# Nanobody variants against acyl carrier protein

Target, acyl carrier protein: MSNVEERVKKIVAEQLGVKEDIANDASFVDDLGADSLDTVELVMALEEEFECEIPDDEAEKITTVQQAIDYVAKNA

Starting nanobody (both chains numbered sequentially): QVQLQESGGGLVQAGGSLRLSCAASGSFFSERIMGWYRQAPGKQRELLASINSAGRTRYADSVKDRFTISRDNAKNTVYLQINSLKPEDTAVYYCNSFYADPYGKFSRYWGQGTQVTVSS

Here is the predicted structure of the unmutated complex.
Amino acid sequence: MSNVEERVKKIVAEQLGVKEDIANDASFVDDLGADSLDTVELVMALEEEFECEIPDDEAEKITTVQQAIDYVAKNA
Amino acid sequence: QVQLQESGGGLVQAGGSLRLSCAASGSFFSERIMGWYRQAPGKQRELLASINSAGRTRYADSVKDRFTISRDNAKNTVYLQINSLKPEDTAVYYCNSFYADPYGKFSRYWGQGTQVTVSS
């Protein structure tokens, strides 16, 4: 198993101030309580961790933990 | 639309300090995350520091104890104080503005950069 999932979940937990037991289908806004500022900071944290650029139009499509995992697995 | 203009770069001796400034135009400055990145020749652009609308700051580990980001919302300006400079800090330094509206639409803008050169 790739550690991408674990790394993404750690970032999400740290950025949103939530417990590490995060469902893969959890929505950042609807399930984890992220506001607009949190979503920007989450994108920046993912780019830094995975040394990748996430274009704004792709970042707008990343609304769940699984979507973040999928994006970075494909593009990092 | 946002326009960003960096200033304050230059040549400095190792151990020295510089204060970089970034003047922003456009609306919603106080609601934006402002950030500083740098890019050395042949390397990827790296995030150094950011400051959010509430004034909370974040720093890359490589610069955590040497760099300080601050903002002045009245002047639409963000600053980066860079201390204890090393030759490896030589790079073009970019100001960045990043915003998401309540509907999740993102906008991100970059300045043209200011060169920092650290001599030994």

All structures and binding outcomes here are computational predictions, and none has been measured.

## Tyr99Ala/Lys105Arg

Swapping Tyr99Ala/Lys105Arg in the binder's CDR3 gave higher predicted affinity than the starting design. Ala99, like the tyrosine, only grazed target Val40, and Arg105 lay against target Glu60 as the lysine had, keeping a positive charge beside an acid. Binder Phe106 gained contact with target Val40, perhaps improving nonpolar packing, though neither swap can be credited alone. This variant became the baseline.

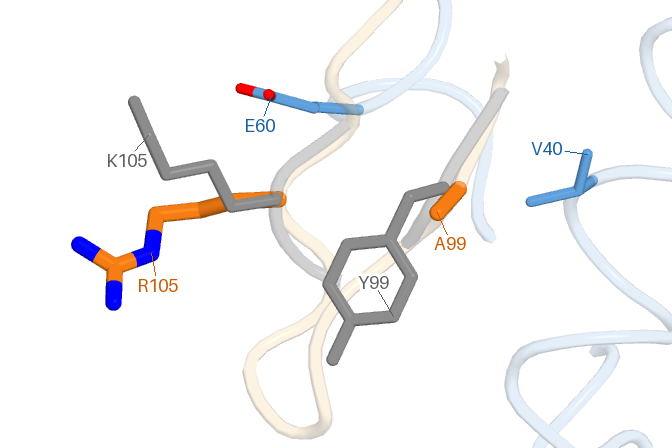
Tyr99Ala/Lys105Arg near target Val40 and Glu60, with old side chains gray, new ones orange and target residues blue. Each close-up shows one of several predicted models, with close polar atoms joined by dashes; the text goes by what most predictions agree on, which may be fewer bonds.

## Ile33Met

With Ile33Met in CDR1, predicted affinity was essentially unchanged. Methionine kept the isoleucine's contacts with target Val40, Glu41 and Met44 but not Leu37, and binder Arg108 lost its hydrogen bond to the backbone of target Ile54. The site seemed to tolerate a flexible nonpolar chain without benefiting. Ile33 stayed.

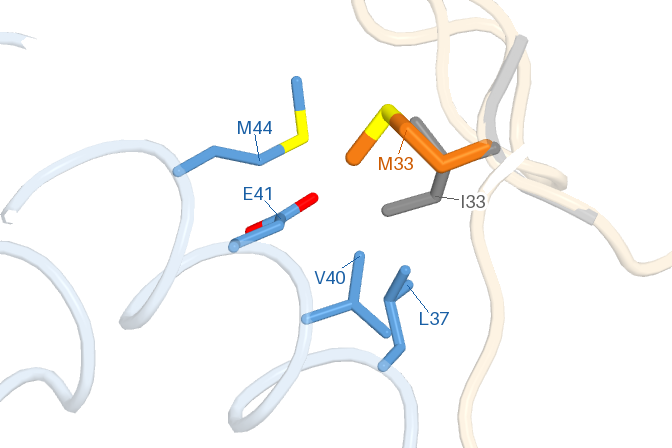
Ile33Met with target Leu37, Val40, Glu41 and Met44.

## Ser50Ile/Phe106Trp

Predicted affinity was far lower for Ser50Ile/Phe106Trp. In CDR2, Ser50 had only brushed target Met44, whereas isoleucine packed against Glu41 and Met44. The binder adopted a different pose, however: Trp106 met target Ile11, Glu14 and Glu49, abandoning the phenylalanine's site among Thr39, Val40, Val43, Asp56, Ala59 and Glu60. Added bulk at either position may have spoiled the original fit. Neither swap was kept.

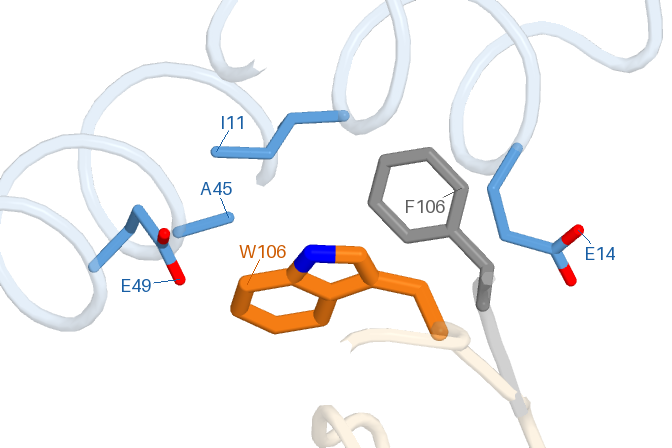
Phe106Trp with target Ile11, Glu14, Ala45 and Glu49, the baseline binder overlaid on the variant's pose.

## Ala100Phe

The CDR3 swap Ala100Phe made predicted affinity much lower. Alanine had sat at the edge of contact with target Ser36, Thr39 and Val40, and the variant could not be placed reliably. There was probably too little room for a ring against this helix, so Ala100 remained.

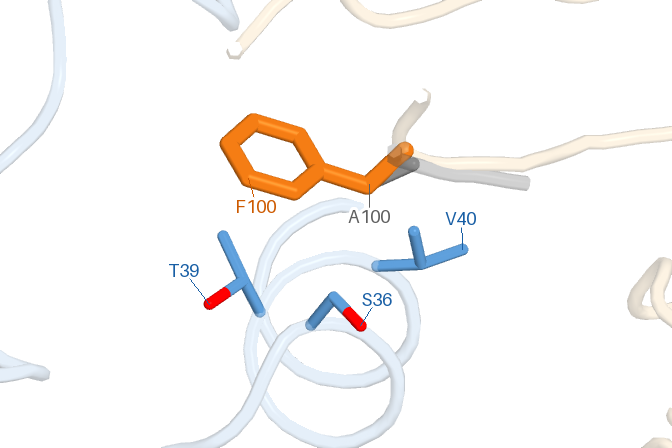
Ala100Phe beside target Ser36, Thr39 and Val40.

## Asn52Lys/Phe98Leu

Asn52Lys/Phe98Leu had far lower predicted affinity and was dropped. In CDR2, Asn52 had rested on target Leu37 and hydrogen-bonded to Glu41, while Phe98 in CDR3 covered target Val40, Val43 and Met44. No convincing pose emerged. Lysine may have been too long to replace the amide, or leucine too small to replace the ring.

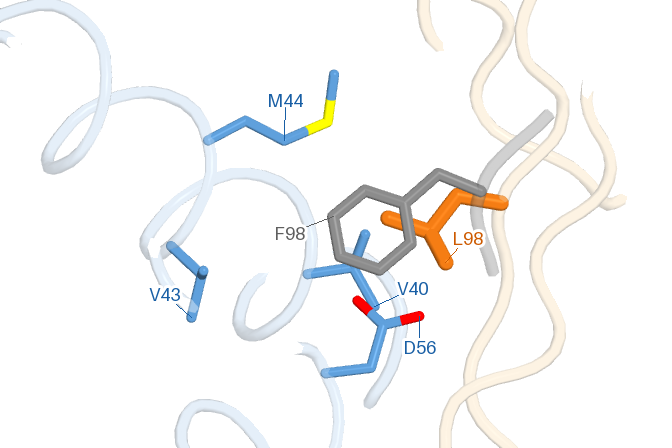
Phe98Leu with target Val40, Val43, Met44 and Asp56.

## Phe98Tyr/Pro102Val

For Phe98Tyr/Pro102Val, both in CDR3, predicted affinity was higher. Tyrosine preserved the aromatic cover over target Val40, Val43 and Met44, and valine, like proline, only skimmed Ser36. Binder Arg108 lost its hydrogen bond to target Ile54 and its salt bridge with Asp56, so the contacts did not explain the gain. The pair entered the baseline.

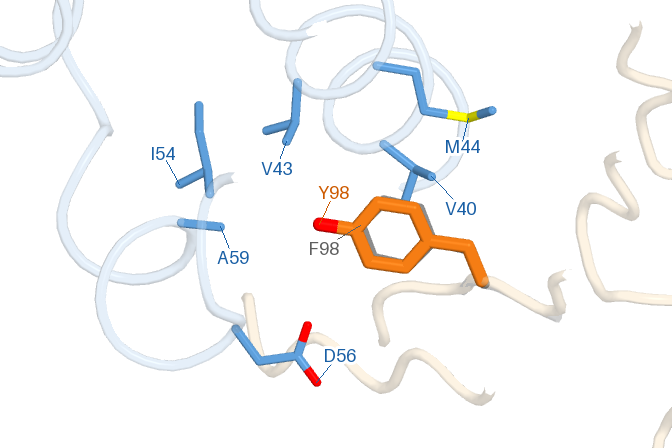
Phe98Tyr with target Val40, Val43, Met44, Ile54, Asp56 and Ala59.

## Ser50Thr/Arg56Leu

Combining Ser50Thr/Arg56Leu in CDR2 left predicted affinity far lower, with no dependable pose. Ser50 had been marginally close to target Met44, and Arg56 had no consistent partner. Branching at position 50 or losing positive charge against an acidic target might have been responsible. The baseline stood.

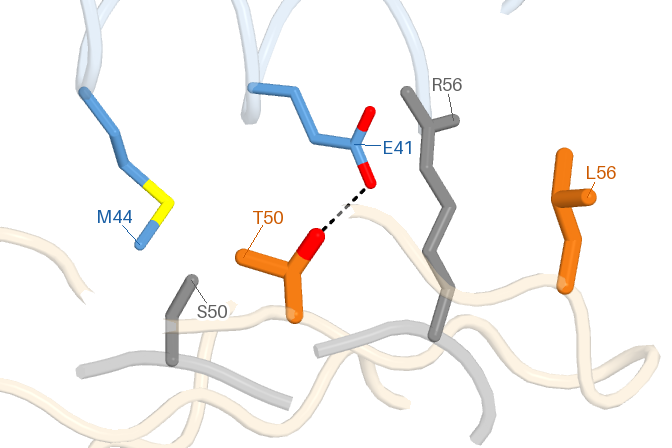
Ser50Thr/Arg56Leu with target Glu41 and Met44.

## Asn52Pro/Ser107Asp

Predicted affinity was much lower with Asn52Pro/Ser107Asp, and the binder's placement became uncertain. Proline could not donate the hydrogen bond that Asn52 gave target Glu41. In CDR3, aspartate put a negative charge where serine had grazed target Asp56, inviting repulsion. Either could account for the loss, and both were discarded.

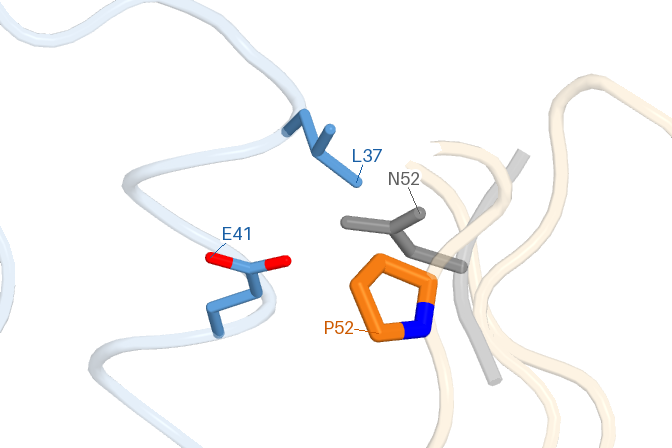
Asn52Pro near target Leu37 and Glu41.

## Phe106Tyr/Ser107Pro

The Phe106Tyr/Ser107Pro variant came out far lower in predicted affinity and was set aside. Phe106 had nestled between target helices, its backbone hydrogen-bonded to Glu60, but the variant had no reliable pose. The added hydroxyl may have fitted poorly near target Val43 and Ala59, or proline may have bent the loop beside Asp56.

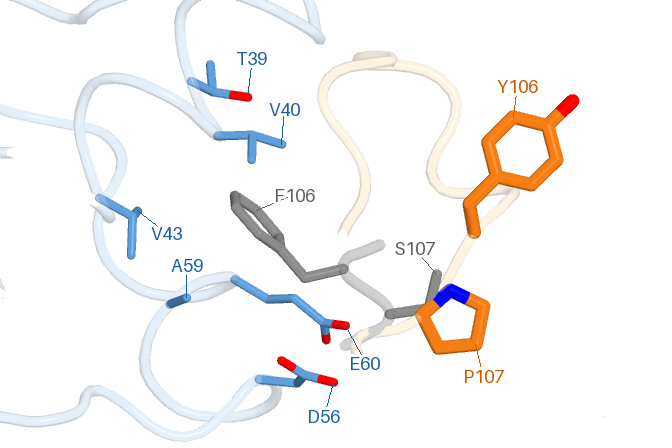
Phe106Tyr/Ser107Pro overlaid on the baseline pose, with target Thr39, Val40, Val43, Asp56, Ala59 and Glu60.

## Tyr98Gly/Val102Ser

Tyr98Gly/Val102Ser yielded much lower predicted affinity and no credible pose. Glycine removed the ring covering target Val40, Val43 and Met44, while serine replaced a nonpolar side chain near Ser36. Lost hydrophobic packing was a plausible cause, though the swaps were not separated. Neither carried forward.

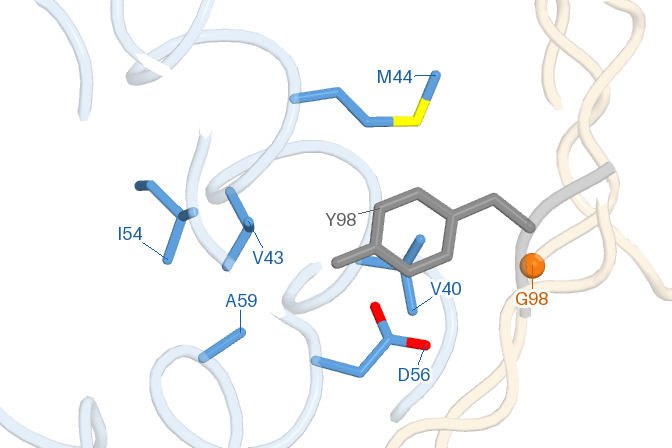
Tyr98Gly with target Val40, Val43, Met44, Ile54, Asp56 and Ala59.

## Phe106Gly/Ser107Thr

With Phe106Gly/Ser107Thr, predicted affinity was far lower and the pose unresolved. Glycine left nothing to fill the ring's site between target Val43 and Ala59, and threonine added a branch beside Asp56. Losing the ring looked the more disruptive change, but that was an inference. The baseline was retained.

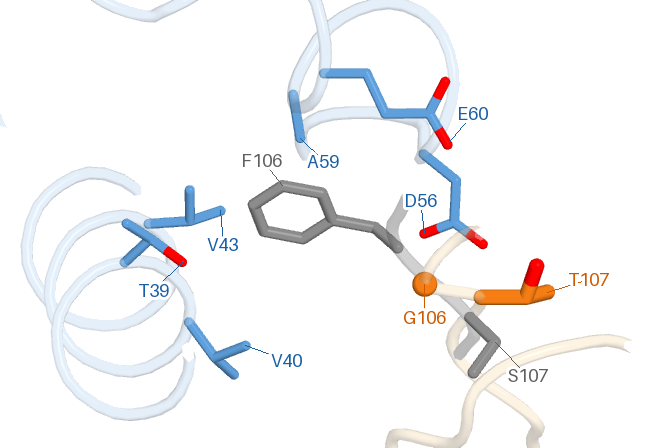
Phe106Gly/Ser107Thr overlaid on the baseline pose, with target Thr39, Val40, Val43, Asp56, Ala59 and Glu60.

## Asn52Leu/Gly104Arg

Much lower predicted affinity followed Asn52Leu/Gly104Arg, which gave no trustworthy pose and was not adopted. Leucine resembled asparagine in size but could not hydrogen-bond to target Glu41. In CDR3, Gly104 had just reached target Glu60; arginine offered a complementary charge but may have restricted a turn that needed glycine's flexibility.

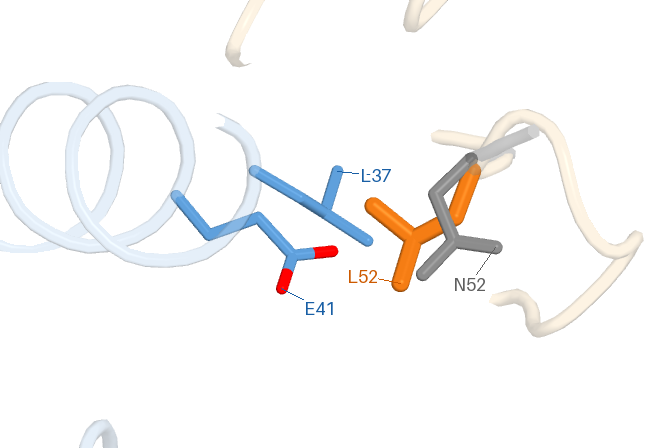
Asn52Leu overlaid on the baseline pose, with target Leu37 and Glu41.

## Val102Pro

Reverting with Val102Pro alone made predicted affinity far lower. Valine's faint contact with target Ser36 disappeared, too small a loss to explain the result. Valine evidently mattered alongside Tyr98, perhaps through the shape of CDR3, suggesting that tyrosine alone had not produced the earlier gain. Val102 stayed.

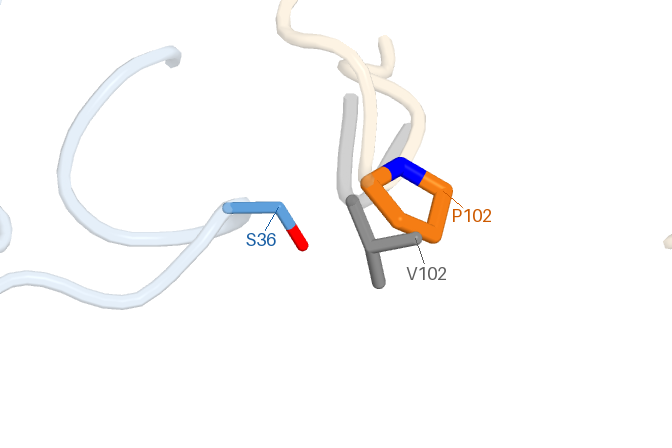
Val102Pro near target Ser36.

## Arg58Ser/Arg108Lys

For Arg58Ser/Arg108Lys, predicted affinity was much lower and no firm pose was found. Arg58 in CDR2 had only brushed target Gln15, whereas Arg108 in CDR3 formed a salt bridge with Glu47 and a backbone hydrogen bond to Asp56. Lysine may have lacked arginine's reach, and serine removed a positive charge. Both arginines were retained.

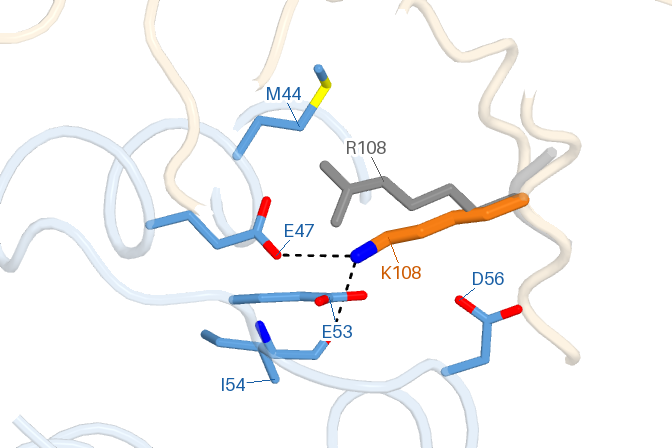
Arg108Lys with target Met44, Glu47, Glu53, Ile54 and Asp56.

## Ile33Val

Trimming CDR1 with Ile33Val gave higher predicted affinity. Valine kept isoleucine's packing on target Val40 and Met44 but withdrew from Leu37 and Glu41, and binder Phe106 lost its backbone hydrogen bond to target Glu60. Fewer contacts did not explain the improvement, although a compact side chain may have seated more comfortably against the helix. Val33 joined the baseline.

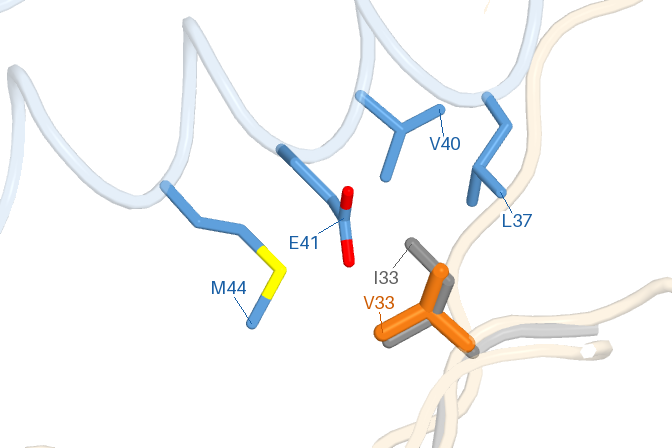
Ile33Val with target Leu37, Val40, Glu41 and Met44.

## Val33Ile/Asp101Gly

Val33Ile/Asp101Gly was far lower in predicted affinity and lacked a reliable pose. Val33 had packed on target Val40 and Met44, and the backbone of Asp101 in CDR3 had hydrogen-bonded to Ser36. Because the previous baseline docked with Ile33, the lost pose pointed to glycine, which may have loosened the loop. Both swaps were rejected.

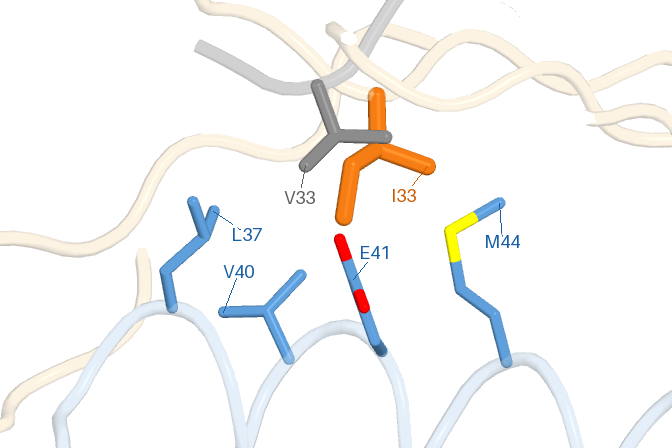
Val33Ile with target Leu37, Val40, Glu41 and Met44.

## Ala100Val/Ser107Val

Predicted affinity was much lower for Ala100Val/Ser107Val. Val100 pressed on target Ser36, which alanine had only grazed, while Val107, like serine, scarcely reached Asp56. Binder Arg108 regained its salt bridge with target Asp56, but binder Asp101 lost its bond to Ser36, and framework Arg45 lost its salt bridge with target Glu53. Crowding at position 100 would fit the phenylalanine result, though Val107 may have contributed. The baseline was unchanged.

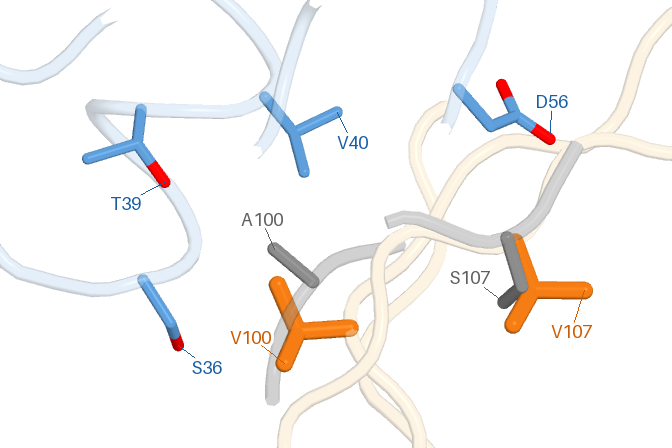
Ala100Val/Ser107Val with target Ser36, Thr39, Val40 and Asp56.

## Tyr98His

Tyr98His on its own resulted in far lower predicted affinity. Histidine kept contact with target Val40 but lost Val43 and Met44, and a new salt bridge between binder Arg56 and target Glu41 did not compensate. The smaller, more polar ring probably covered this hydrophobic patch poorly. Tyr98 was kept.

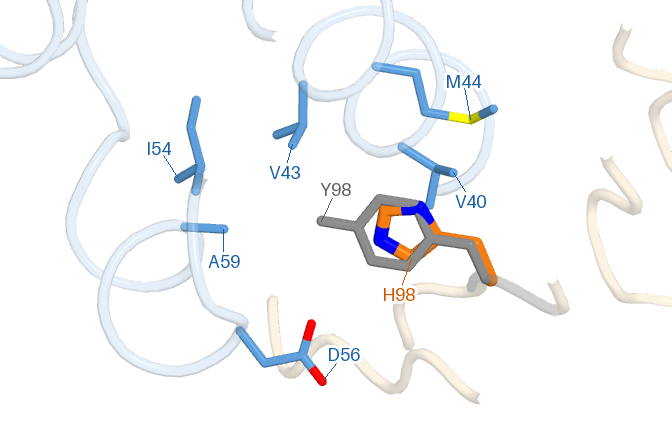
Tyr98His with target Val40, Val43, Met44, Ile54, Asp56 and Ala59.

## Final design and target preferences

The best design carried Ile33Val/Phe98Tyr/Tyr99Ala/Pro102Val/Lys105Arg. Its predicted affinity was far higher than that of the starting nanobody, and its interface was modelled with confidence.

Final sequence: QVQLQESGGGLVQAGGSLRLSCAASGSFFSERVMGWYRQAPGKQRELLASINSAGRTRYADSVKDRFTISRDNAKNTVYLQINSLKPEDTAVYYCNSYAADVYGRFSRYWGQGTQVTVSS

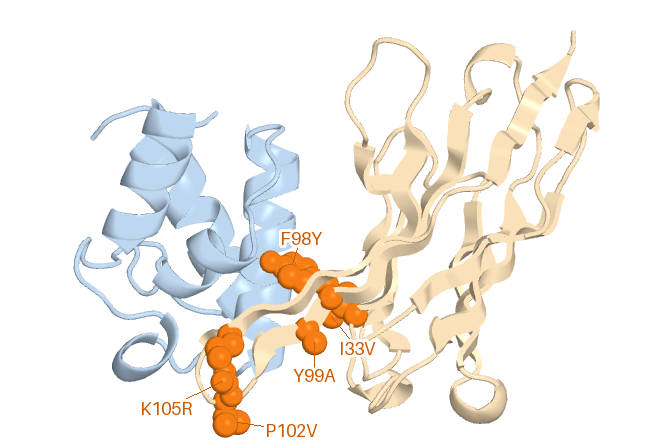
The final complex, with the target pale blue, the binder pale orange and side chains differing from the start as orange spheres.

The predictions favored nonpolar cover for the target's helical patch of Val40, Val43 and Met44. On the binder, that meant compact Val33, framework Leu47, a large aromatic ring at 98, and Phe106 reaching across to target Ala59 and Glu60. Polar contacts framed this core: binder Asn52 with target Glu41, Arg45 with Glu53, Arg108 with Glu47 and Asp56, and the Asp101 backbone with Ser36. Val102 was preferred over proline despite making little contact.

The clearest swaps to avoid were histidine at 98, phenylalanine at 100, proline at 102 alongside Tyr98, and probably glycine at 101. Every variant altering binder Ser50, Asn52, Phe106 or Ser107 also had far lower predicted affinity, but those swaps came in pairs, leaving their individual effects uncertain.